# Substitutions in an antibody Fv directed at a TIGR04076 family protein

A tryptophan on a helix marked the site on this TIGR04076 family protein, a surface otherwise formed mostly by loops bearing nonpolar and charged side chains.

Target sequence: MTGKSEVRITVLKKLNSKEIFGDSPPLGENVKACPVYEVGQEFIVGEDGEMPEGFCHWAWNDLYKIITALRYGATWEPGTKEKGATVHCCTDGLRPVIFKLERV

Starting Fv: VH: QVQLQQSGPRLVRPSQTLSLTCAISGDSDDDYVYIYSWIRQSPSRGLEWLGRTYDYPGMGDDYAVSVKSRITVNPDTSRNQFTLQLNSVTPEDTALYYCARNRFYAKGSYYRLDYWGQGTLVTVSS VL: QSALTQPASVSGSPGQSITISCTGTSSDPRFLEPISWYQQHPDKAPKVLLYEVSKRPSGVSSRFSGSKSGNTASLTISGLQAEDQADYHCSSYLRRVGFVFGGGTKLTVL

Backbone model:
């Protein structure tokens, strides 16, 4: 059966501005890492394709097209040894969160 | 100690807007995301969750289907409070209204309601 | 009516154990994974007793325990005391709906 698949989102890393910019943050102040997630946290996007509870709407917007492509069977050949998996981040330039996205 | 103090009118006429305020005293830790909720209670319906909002951009609001078209929950972090607006009330909106706050727990419970206000009995009648 | 059904009342004598049930209308066993229990004394706001079926917040007596089986979650109060006389509410969370509460159970200590 060639239906839509589920996708697992895993929080791989949370960066803060000091890690990225050191003592010279571009807006004059360091910011702490994103408070929404813990490293290692997992979310499941079910067959209905809906945003999982507790997920940031902005990160969902950033990842939506990649998640949808994964649900429909996309594979990215360059840069990964795992079929049906990829790594992306939210678009917060001061404290980005890095996610693994994988078809399950 | 976190304490929630409610204020607002006790009598509202049908078709008007019910507005309640919940003031929070005690320290918040900006390392955490907090969730602000409203719940009401009546003899015929029991406890009924109405909606919630987060004190972090991007987390969105979430409202009960039964009131979704009429409700707004607004945080006011500069005044350490949040509000409920429920438009177009009817006598069926008569209830004891509670506010609540809890910390968002990554991997944890799905928004257990840790701290509650004292309750405000609101009567909707002509 | 409610997605969670509780008995309207339960009674017991001091020292006994009693159990309050909370039954979901869905056959999906994951519906009850976020189940929480609240105790409410007269004229007071509810207070959380248990969350995620069986976990206790700090300060809640170990006399309160929780479990689930199939589509039913249970709150058990052992060593029943007069102060346990209260209303007890179960709640869960449904995606796209929000929090749902059971109808409540009045516990009488005889």
């Amino acid at each position: 059966m060639t239906g839509k698949s589920e996708v697992r989102i895993t929080v791989l890393k949370k960066l803060n501005s000091k890690e990225i910019f050191g003592d010279s943050p571009p807006l004059g102040e360091n910011v702490k890492a994103c408070p929404v997630y813990e490293v290692g946290q997992e979310f499941i996007v079910g067959e209905d394709g809906e945003m999982p509870e507790g997920f940031c709407h902005w990160a969902w917007n950033d990842l939506y097209k990649i998640i949808t492509a994964l649900r429909y069977g996309a594979t990215w050949e360059p840069g990964t040894k795992e079929k049906g998996a990829t790594v992306h981040c939210c678009t917060d330039g001061l404290r980005p969160v890095i996610f693994k996205l994988e078809r399950v | 100690q976190v304490q929630l103090q409610q204020s607002g009118p006790r009598l509202v006429r049908p078709s008007q807007t019910l507005s309640l305020t919940c003031a929070i005293s005690g320290d918040s830790d900006d390392d955490y995301v907090y969730i602000y909720s409203w719940i009401r209670q009546s003899p015929s319906r029991g406890l009924e969750w109405l909606g919630r909002t987060y004190d972090y951009p991007g987390m969105g609001d979430d409202y009960a289907v039964s009131v979704k078209s009429r409700i707004t929950v607004n945080p006011d972090t500069s005044r350490n409070q949040f509000t409920l607006q429920l438009n177009s009330v009817t006598p069926e909106d008569t209830a004891l209204y509670y506010c609540a706050r809890n910390r968002f727990y990554a991997k944890g419970s799905y928004y257990r309601l840790d701290y509650w206000g004292q309750g405000t009995l609101v009567t909707v009648s002509s | 009516q409610s997605a969670l059904t509780q008995p309207a009342s339960v009674s017991g004598s001091p020292g006994q154990s009693i159990t309050i049930s909370c039954t979901g209308t869905s056959s999906d066993p994951r519906f009850l994974e976020p189940i929480s229990w609240y105790q409410q004394h007269p004229d007071k706001a509810p207070k959380v007793l248990l969350y995620e079926v069986s976990k206790r917040p700090s300060g809640v007596s170990s006399r309160f325990s929780g479990s689930k089986s199939g589509n039913t979650a249970s709150l058990t109060i052992s060593g029943l005391q007069a102060e346990d006389q209260a209303d007890y509410h179960c709640s869960s969370y449904l995606r796209r709906v929000g929090f749902v509460f059971g109808g409540g159970t009045k516990l009488t200590v005889l």

All structures and outcomes were computed, and none was measured experimentally. The prefixes H: and L: denote the binder's heavy and light chains, unprefixed residues belong to the target, and numbering is sequential along each chain.

## 1. H:P57F and L:R96N

The model suggested that H:P57F with L:R96N severely hindered recognition of the target. In the starting design, H:Pro57 of CDR-H2 rested against Trp58, and L:Arg96 of CDR-L3 paired with Asp48. The new complex could not be placed reliably, leaving the cause unresolved.

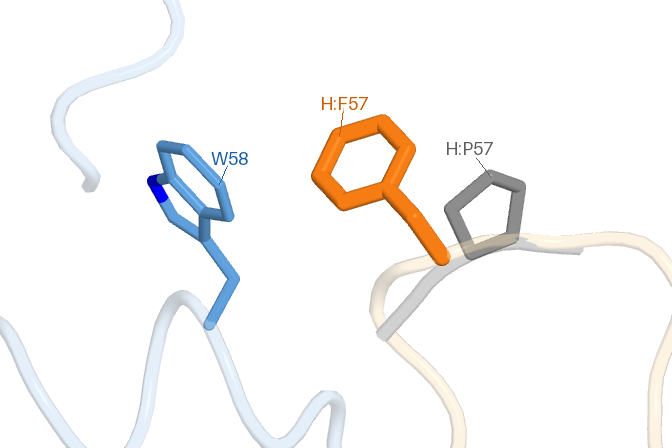
H:P57F near Trp58, with the old side chain gray, the new one orange and the target blue. Each close-up shows one of several predicted models, with close polar atoms joined by dashes; only those that persist from model to model count as bonds in the text.

## 2. H:F104Y

With H:F104Y, the Fv was predicted to bind much like the starting design. This CDR-H3 ring still lay against Val36 and Gly54, and added hydrogen bonds to Gln41 and the Gly54 backbone. Losses elsewhere, including the H:Tyr56 bond to Arg95, may have offset them, and the substitution was not kept.

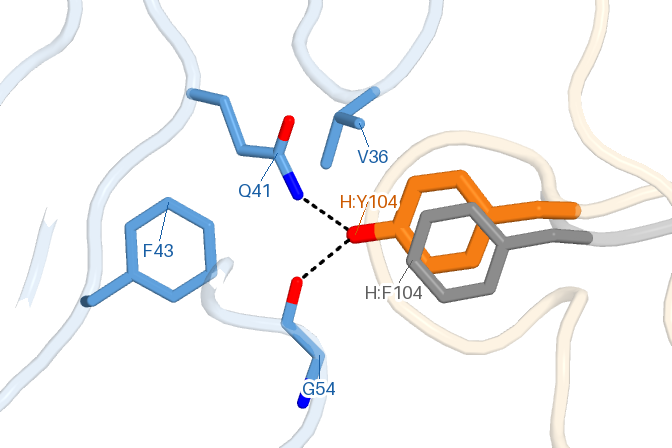
H:F104Y with Val36, Gln41, Phe43 and Gly54.

## 3. H:Y111H

When H:Y111H was applied, predicted binding rose. The CDR-H3 tyrosine had leaned on Glu53, whereas histidine hydrogen-bonded to it, plausibly a better match for a carboxylate. L:Arg95 gained a bond to the Met51 backbone, although the salt bridges from H:Asp30 to Lys32 and H:Arg52 to Glu53 disappeared. This became the best design so far.

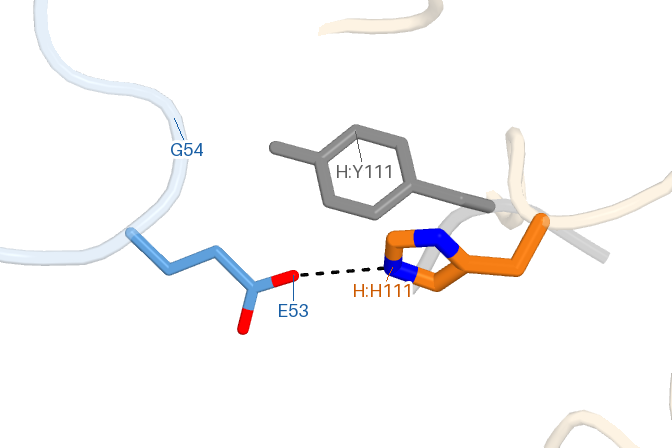
H:Y111H beside Glu53 and Gly54.

## 4. H:G58R and H:F104W

For modelled binding, H:G58R with H:F104W was harmful. Arginine kept glycine's backbone bond to His57, touched Cys56 and Trp58, and paired with Asp92. Tryptophan retained phenylalanine's contacts and bonded to the Val36 backbone. However, H:Pro57 left Trp58 and H:Met59 left Cys56, suggesting that added bulk displaced existing packing.

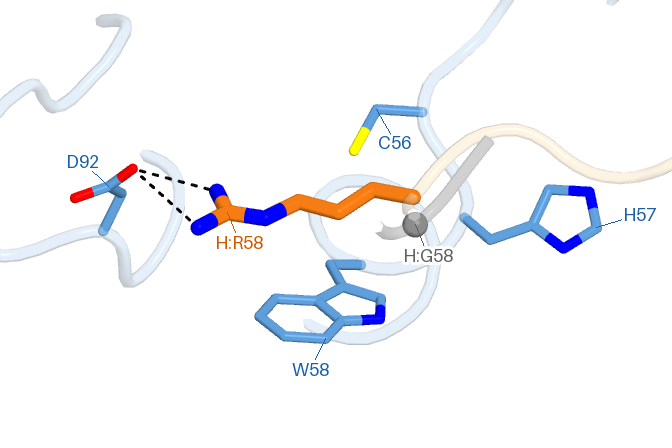
H:G58R with Cys56, His57, Trp58 and Asp92.

## 5. H:Y56F and L:P34R

The model suggested that H:Y56F with L:P34R enhanced recognition. In CDR-H2, phenylalanine kept tyrosine's contacts with Pro35 and Val36 but lost Arg95. In CDR-L1, where proline had made no lasting contact, arginine formed a salt bridge with Glu53. That charge pair was a plausible contributor, though this design did not separate the substitutions. Both were carried forward.

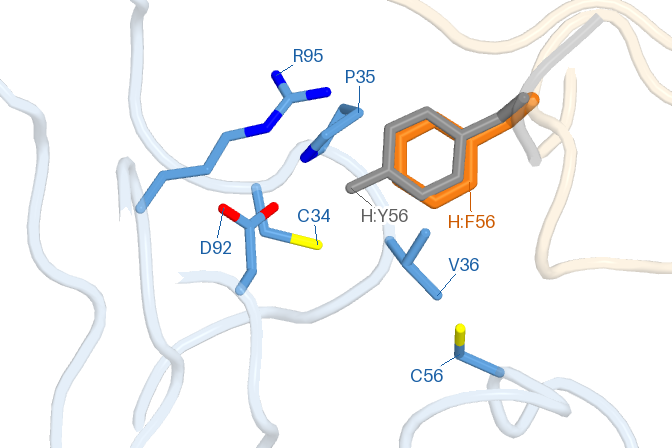
H:Y56F near Pro35, Val36 and Arg95.

## 6. H:G58V

With H:G58V, the Fv was predicted to bind far more loosely. Glycine had bonded backbone to backbone with His57, and the valine design gave no dependable binding geometry. A branched side chain may have been incompatible with this close approach.

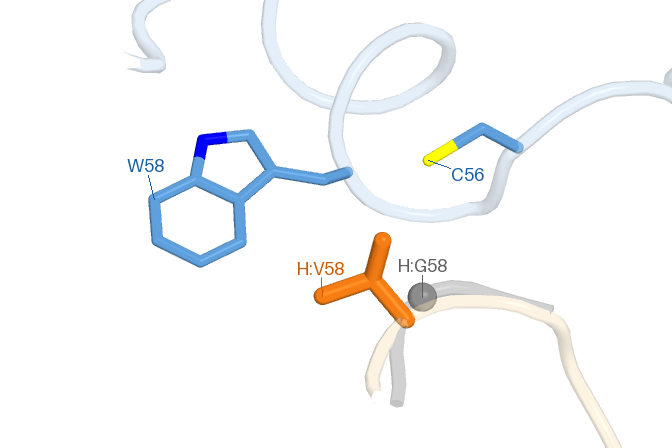
H:G58V beside Cys56 and Trp58.

## 7. H:G58A and H:F104Y

When H:G58A and H:F104Y were applied, predicted binding fell sharply. Alanine preserved the His57 bond and touched Trp58, while tyrosine added a bond to the Gly54 backbone. Elsewhere, CDR-H3 lost packing against Tyr37, Glu38 and Gln41. Because H:F104Y alone had been neutral, albeit on an earlier background, suspicion fell on alanine or the combination.

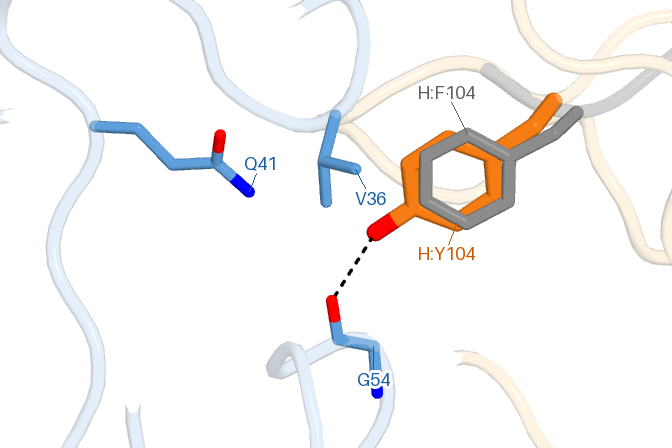
H:F104Y with Val36, Gln41 and Gly54.

## 8. H:G58K and L:R34P

For computed binding, H:G58K with L:R34P was detrimental. Lysine reached Asp92, Cys56 and Trp58, as arginine had, and H:Pro57 again lost Trp58. The light-chain reversion also removed a salt bridge to Glu53, so either change could have been responsible.

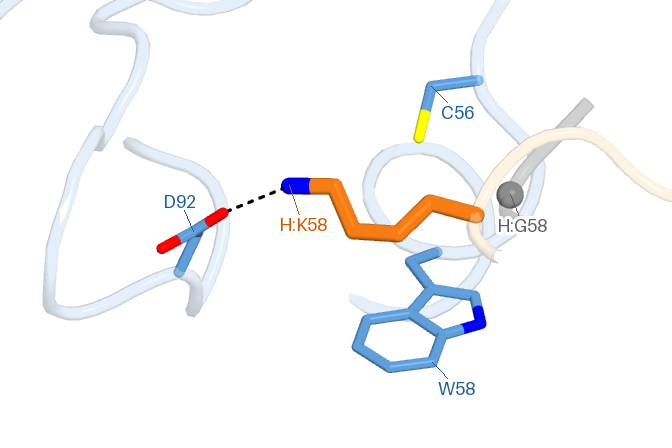
H:G58K with Cys56, Trp58 and Asp92.

## 9. H:M59V and H:A106Y

The model suggested that H:M59V with H:A106Y greatly impaired recognition. Methionine had spanned Val36, Gly54 and Cys56, while alanine had fitted against Tyr37 and Glu38. Valine may have been too short or tyrosine too large, but no trustworthy structure emerged to distinguish these possibilities.

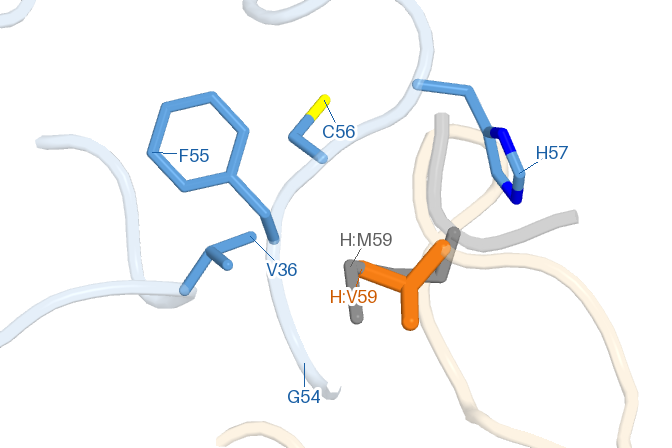
H:M59V near Val36, Gly54, Cys56 and His57.

## 10. L:R34H and L:R95W

With L:R34H and L:R95W, the Fv was expected to bind more loosely. Histidine lost the salt bridge to Glu53. Tryptophan lay against Pro52 and Glu53 but lacked arginine's bond to the Met51 backbone. Removing positive charge probably suited this acidic loop poorly.

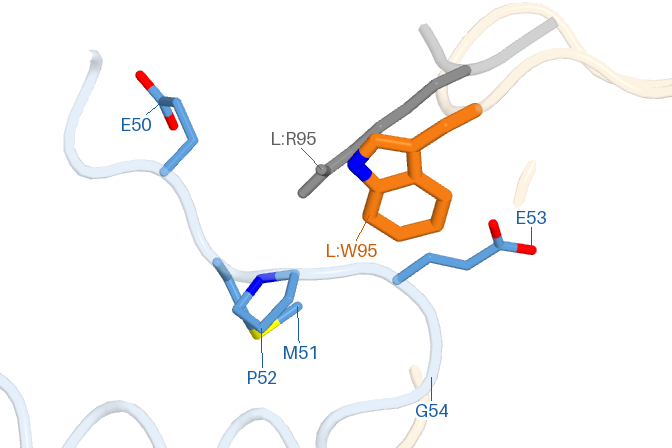
L:R95W beside the loop from Glu50 to Gly54.

## 11. L:R34K

When L:R34K was applied, predicted binding went down. Lysine retained the charge but only grazed Glu53, with which arginine had formed a salt bridge. This single substitution implied that the reach or hydrogen-bonding geometry of the guanidinium group mattered.

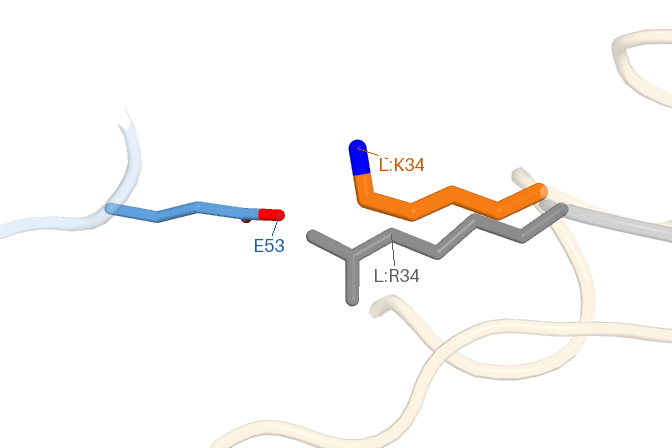
L:R34K beside Glu53.

## 12. H:K107N

For modelled binding, H:K107N was unfavorable. The CDR-H3 lysine had extended along Glu38 and Gln41, whereas the shorter, neutral asparagine scarcely reached Gln41. A new salt bridge between L:Arg95 and Glu50 apparently did not compensate.

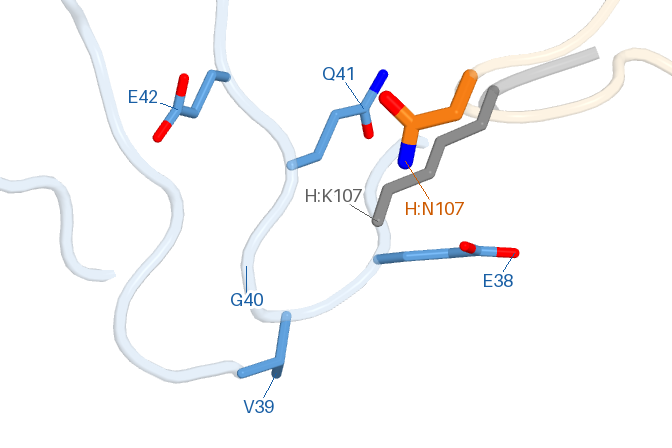
H:K107N beside the segment from Glu38 to Glu42.

## 13. H:D31L and H:F56W

The model suggested that H:D31L with H:F56W strongly hindered recognition. In CDR-H1, leucine still touched Lys32 but could not reproduce aspartate's salt bridge. Tryptophan kept Pro35 and Val36 and added Arg95. The lost charge pair, the larger ring or both may have caused the decline.

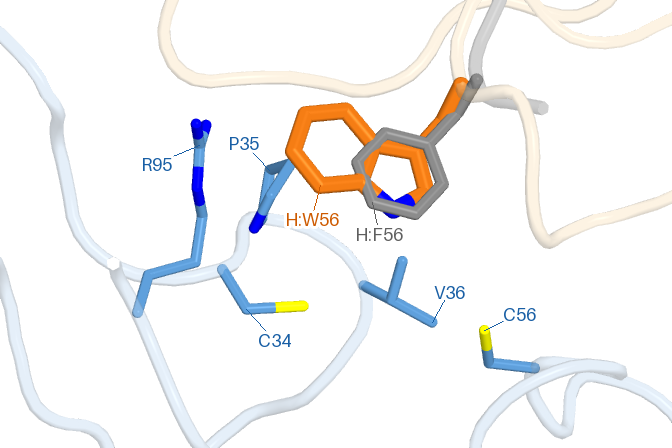
H:F56W near Pro35, Val36 and Arg95.

## 14. H:K107R and L:F99I

With H:K107R and L:F99I, the Fv was predicted to bind much more weakly. Arginine merely brushed Glu38, giving up lysine's packing there and at Gln41, and L:Arg95 lost its bond to Met51. Neither side chain at L:99 in CDR-L3 engaged the target consistently, so any effect there was presumably indirect.

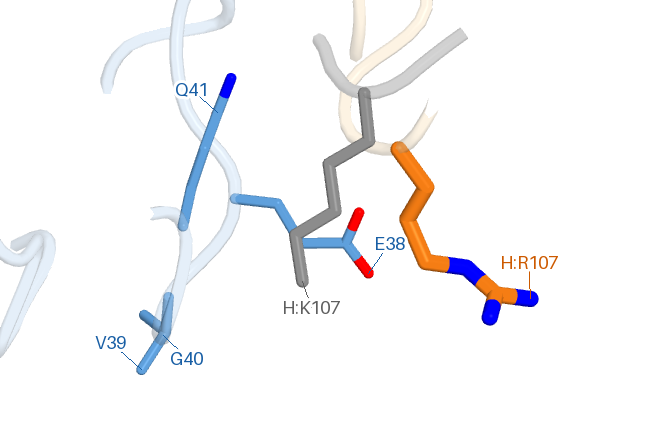
H:K107R beside the segment from Glu38 to Gln41.

## 15. H:K107R

When H:K107R was applied alone, predicted binding stayed about level, and lysine was retained. Arginine kept the Gln41 contact, formed a salt bridge with Glu38 and bonded to the Val39 backbone. This tolerance implicated L:F99I, alone or in combination, in the preceding loss, perhaps through weakened support for the binding loops.

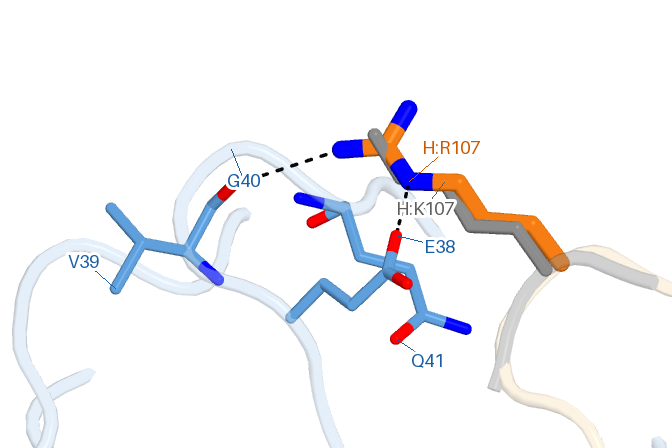
H:K107R with Glu38, Val39, Gly40 and Gln41.

## 16. H:Y105E and H:A106P

For computed binding, H:Y105E with H:A106P was beneficial. Neither residue at H:105 held a contact with the target. Proline kept alanine's contact with Tyr37 and gained Val36, while giving up Glu38 and a backbone bond to Gln41. H:Phe56 also reached Arg95. Proline may have stiffened CDR-H3 in a suitable shape, but its contribution was not isolated. Both substitutions were carried forward.

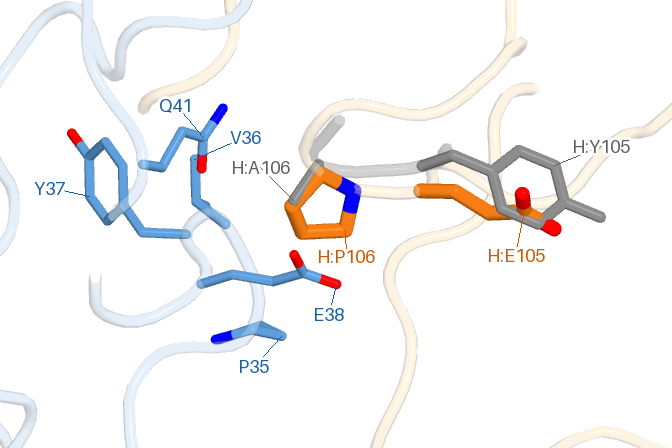
H:A106P and H:Y105E near Val36, Tyr37, Glu38 and Gln41.

## 17. H:F56E and L:R34Y

The model suggested that H:F56E with L:R34Y severely weakened recognition. Glutamate paired with Arg95 but placed a charge against the nonpolar Pro35 and Val36, where phenylalanine had rested. Tyrosine replaced the salt bridge to Glu53 with a hydrogen bond. Either exchange could have been costly.

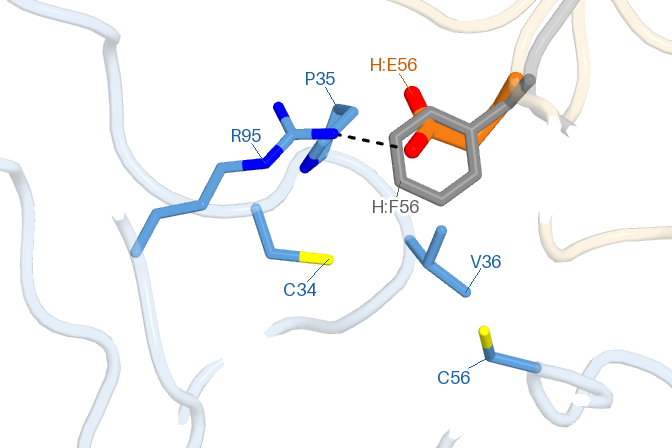
H:F56E near Pro35, Val36 and Arg95.

## The final design and the target's preferences

Design 16 was the best overall, combining H:Y56F, H:Y105E, H:A106P, H:Y111H and L:P34R. Its predicted binding was far better than that of the starting Fv, and its interface was modelled with moderate confidence.

Final Fv: VH: QVQLQQSGPRLVRPSQTLSLTCAISGDSDDDYVYIYSWIRQSPSRGLEWLGRTYDFPGMGDDYAVSVKSRITVNPDTSRNQFTLQLNSVTPEDTALYYCARNRFEPKGSYHRLDYWGQGTLVTVSS VL: QSALTQPASVSGSPGQSITISCTGTSSDPRFLERISWYQQHPDKAPKVLLYEVSKRPSGVSSRFSGSKSGNTASLTISGLQAEDQADYHCSSYLRRVGFVFGGGTKLTVL

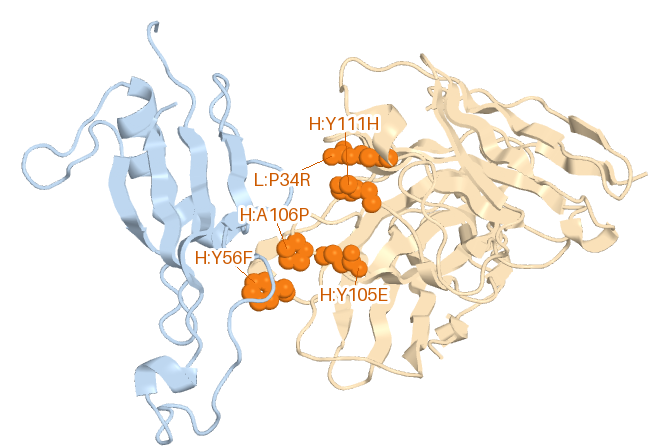
The final complex, with the target pale blue, the binder pale orange and side chains that differ from the start as orange spheres.

The predictions favored nonpolar packing around Pro35 and Val36, supplied by H:Val33, H:Phe56, H:Met59, H:Phe104 and H:Pro106. Beside this patch, they favored a compact CDR-H2, with H:Pro57 against Trp58 and H:Gly58 bonded to the His57 backbone. Histidine was preferred to tyrosine at H:111, although its bond to Glu53 did not persist in the final complex.

Complementary charges surrounded this core. H:Asp31 met Lys32, and a long cationic residue at H:107, either lysine or arginine, met Glu38. Arginines at L:30, L:34, L:95 and L:96 engaged the acidic loop from Glu50 to Glu53.

Single substitutions argued against valine at H:58, lysine at L:34 and asparagine at H:107. Less directly, paired substitutions argued against other side chains at H:58, tryptophan or glutamate at H:56, and replacing H:Asp31, H:Pro57, H:Met59 or L:Phe99. Added contacts alone did not ensure better predicted binding, and the model generally favored preserving the close fit of CDR-H2 while presenting arginine to the acidic loop.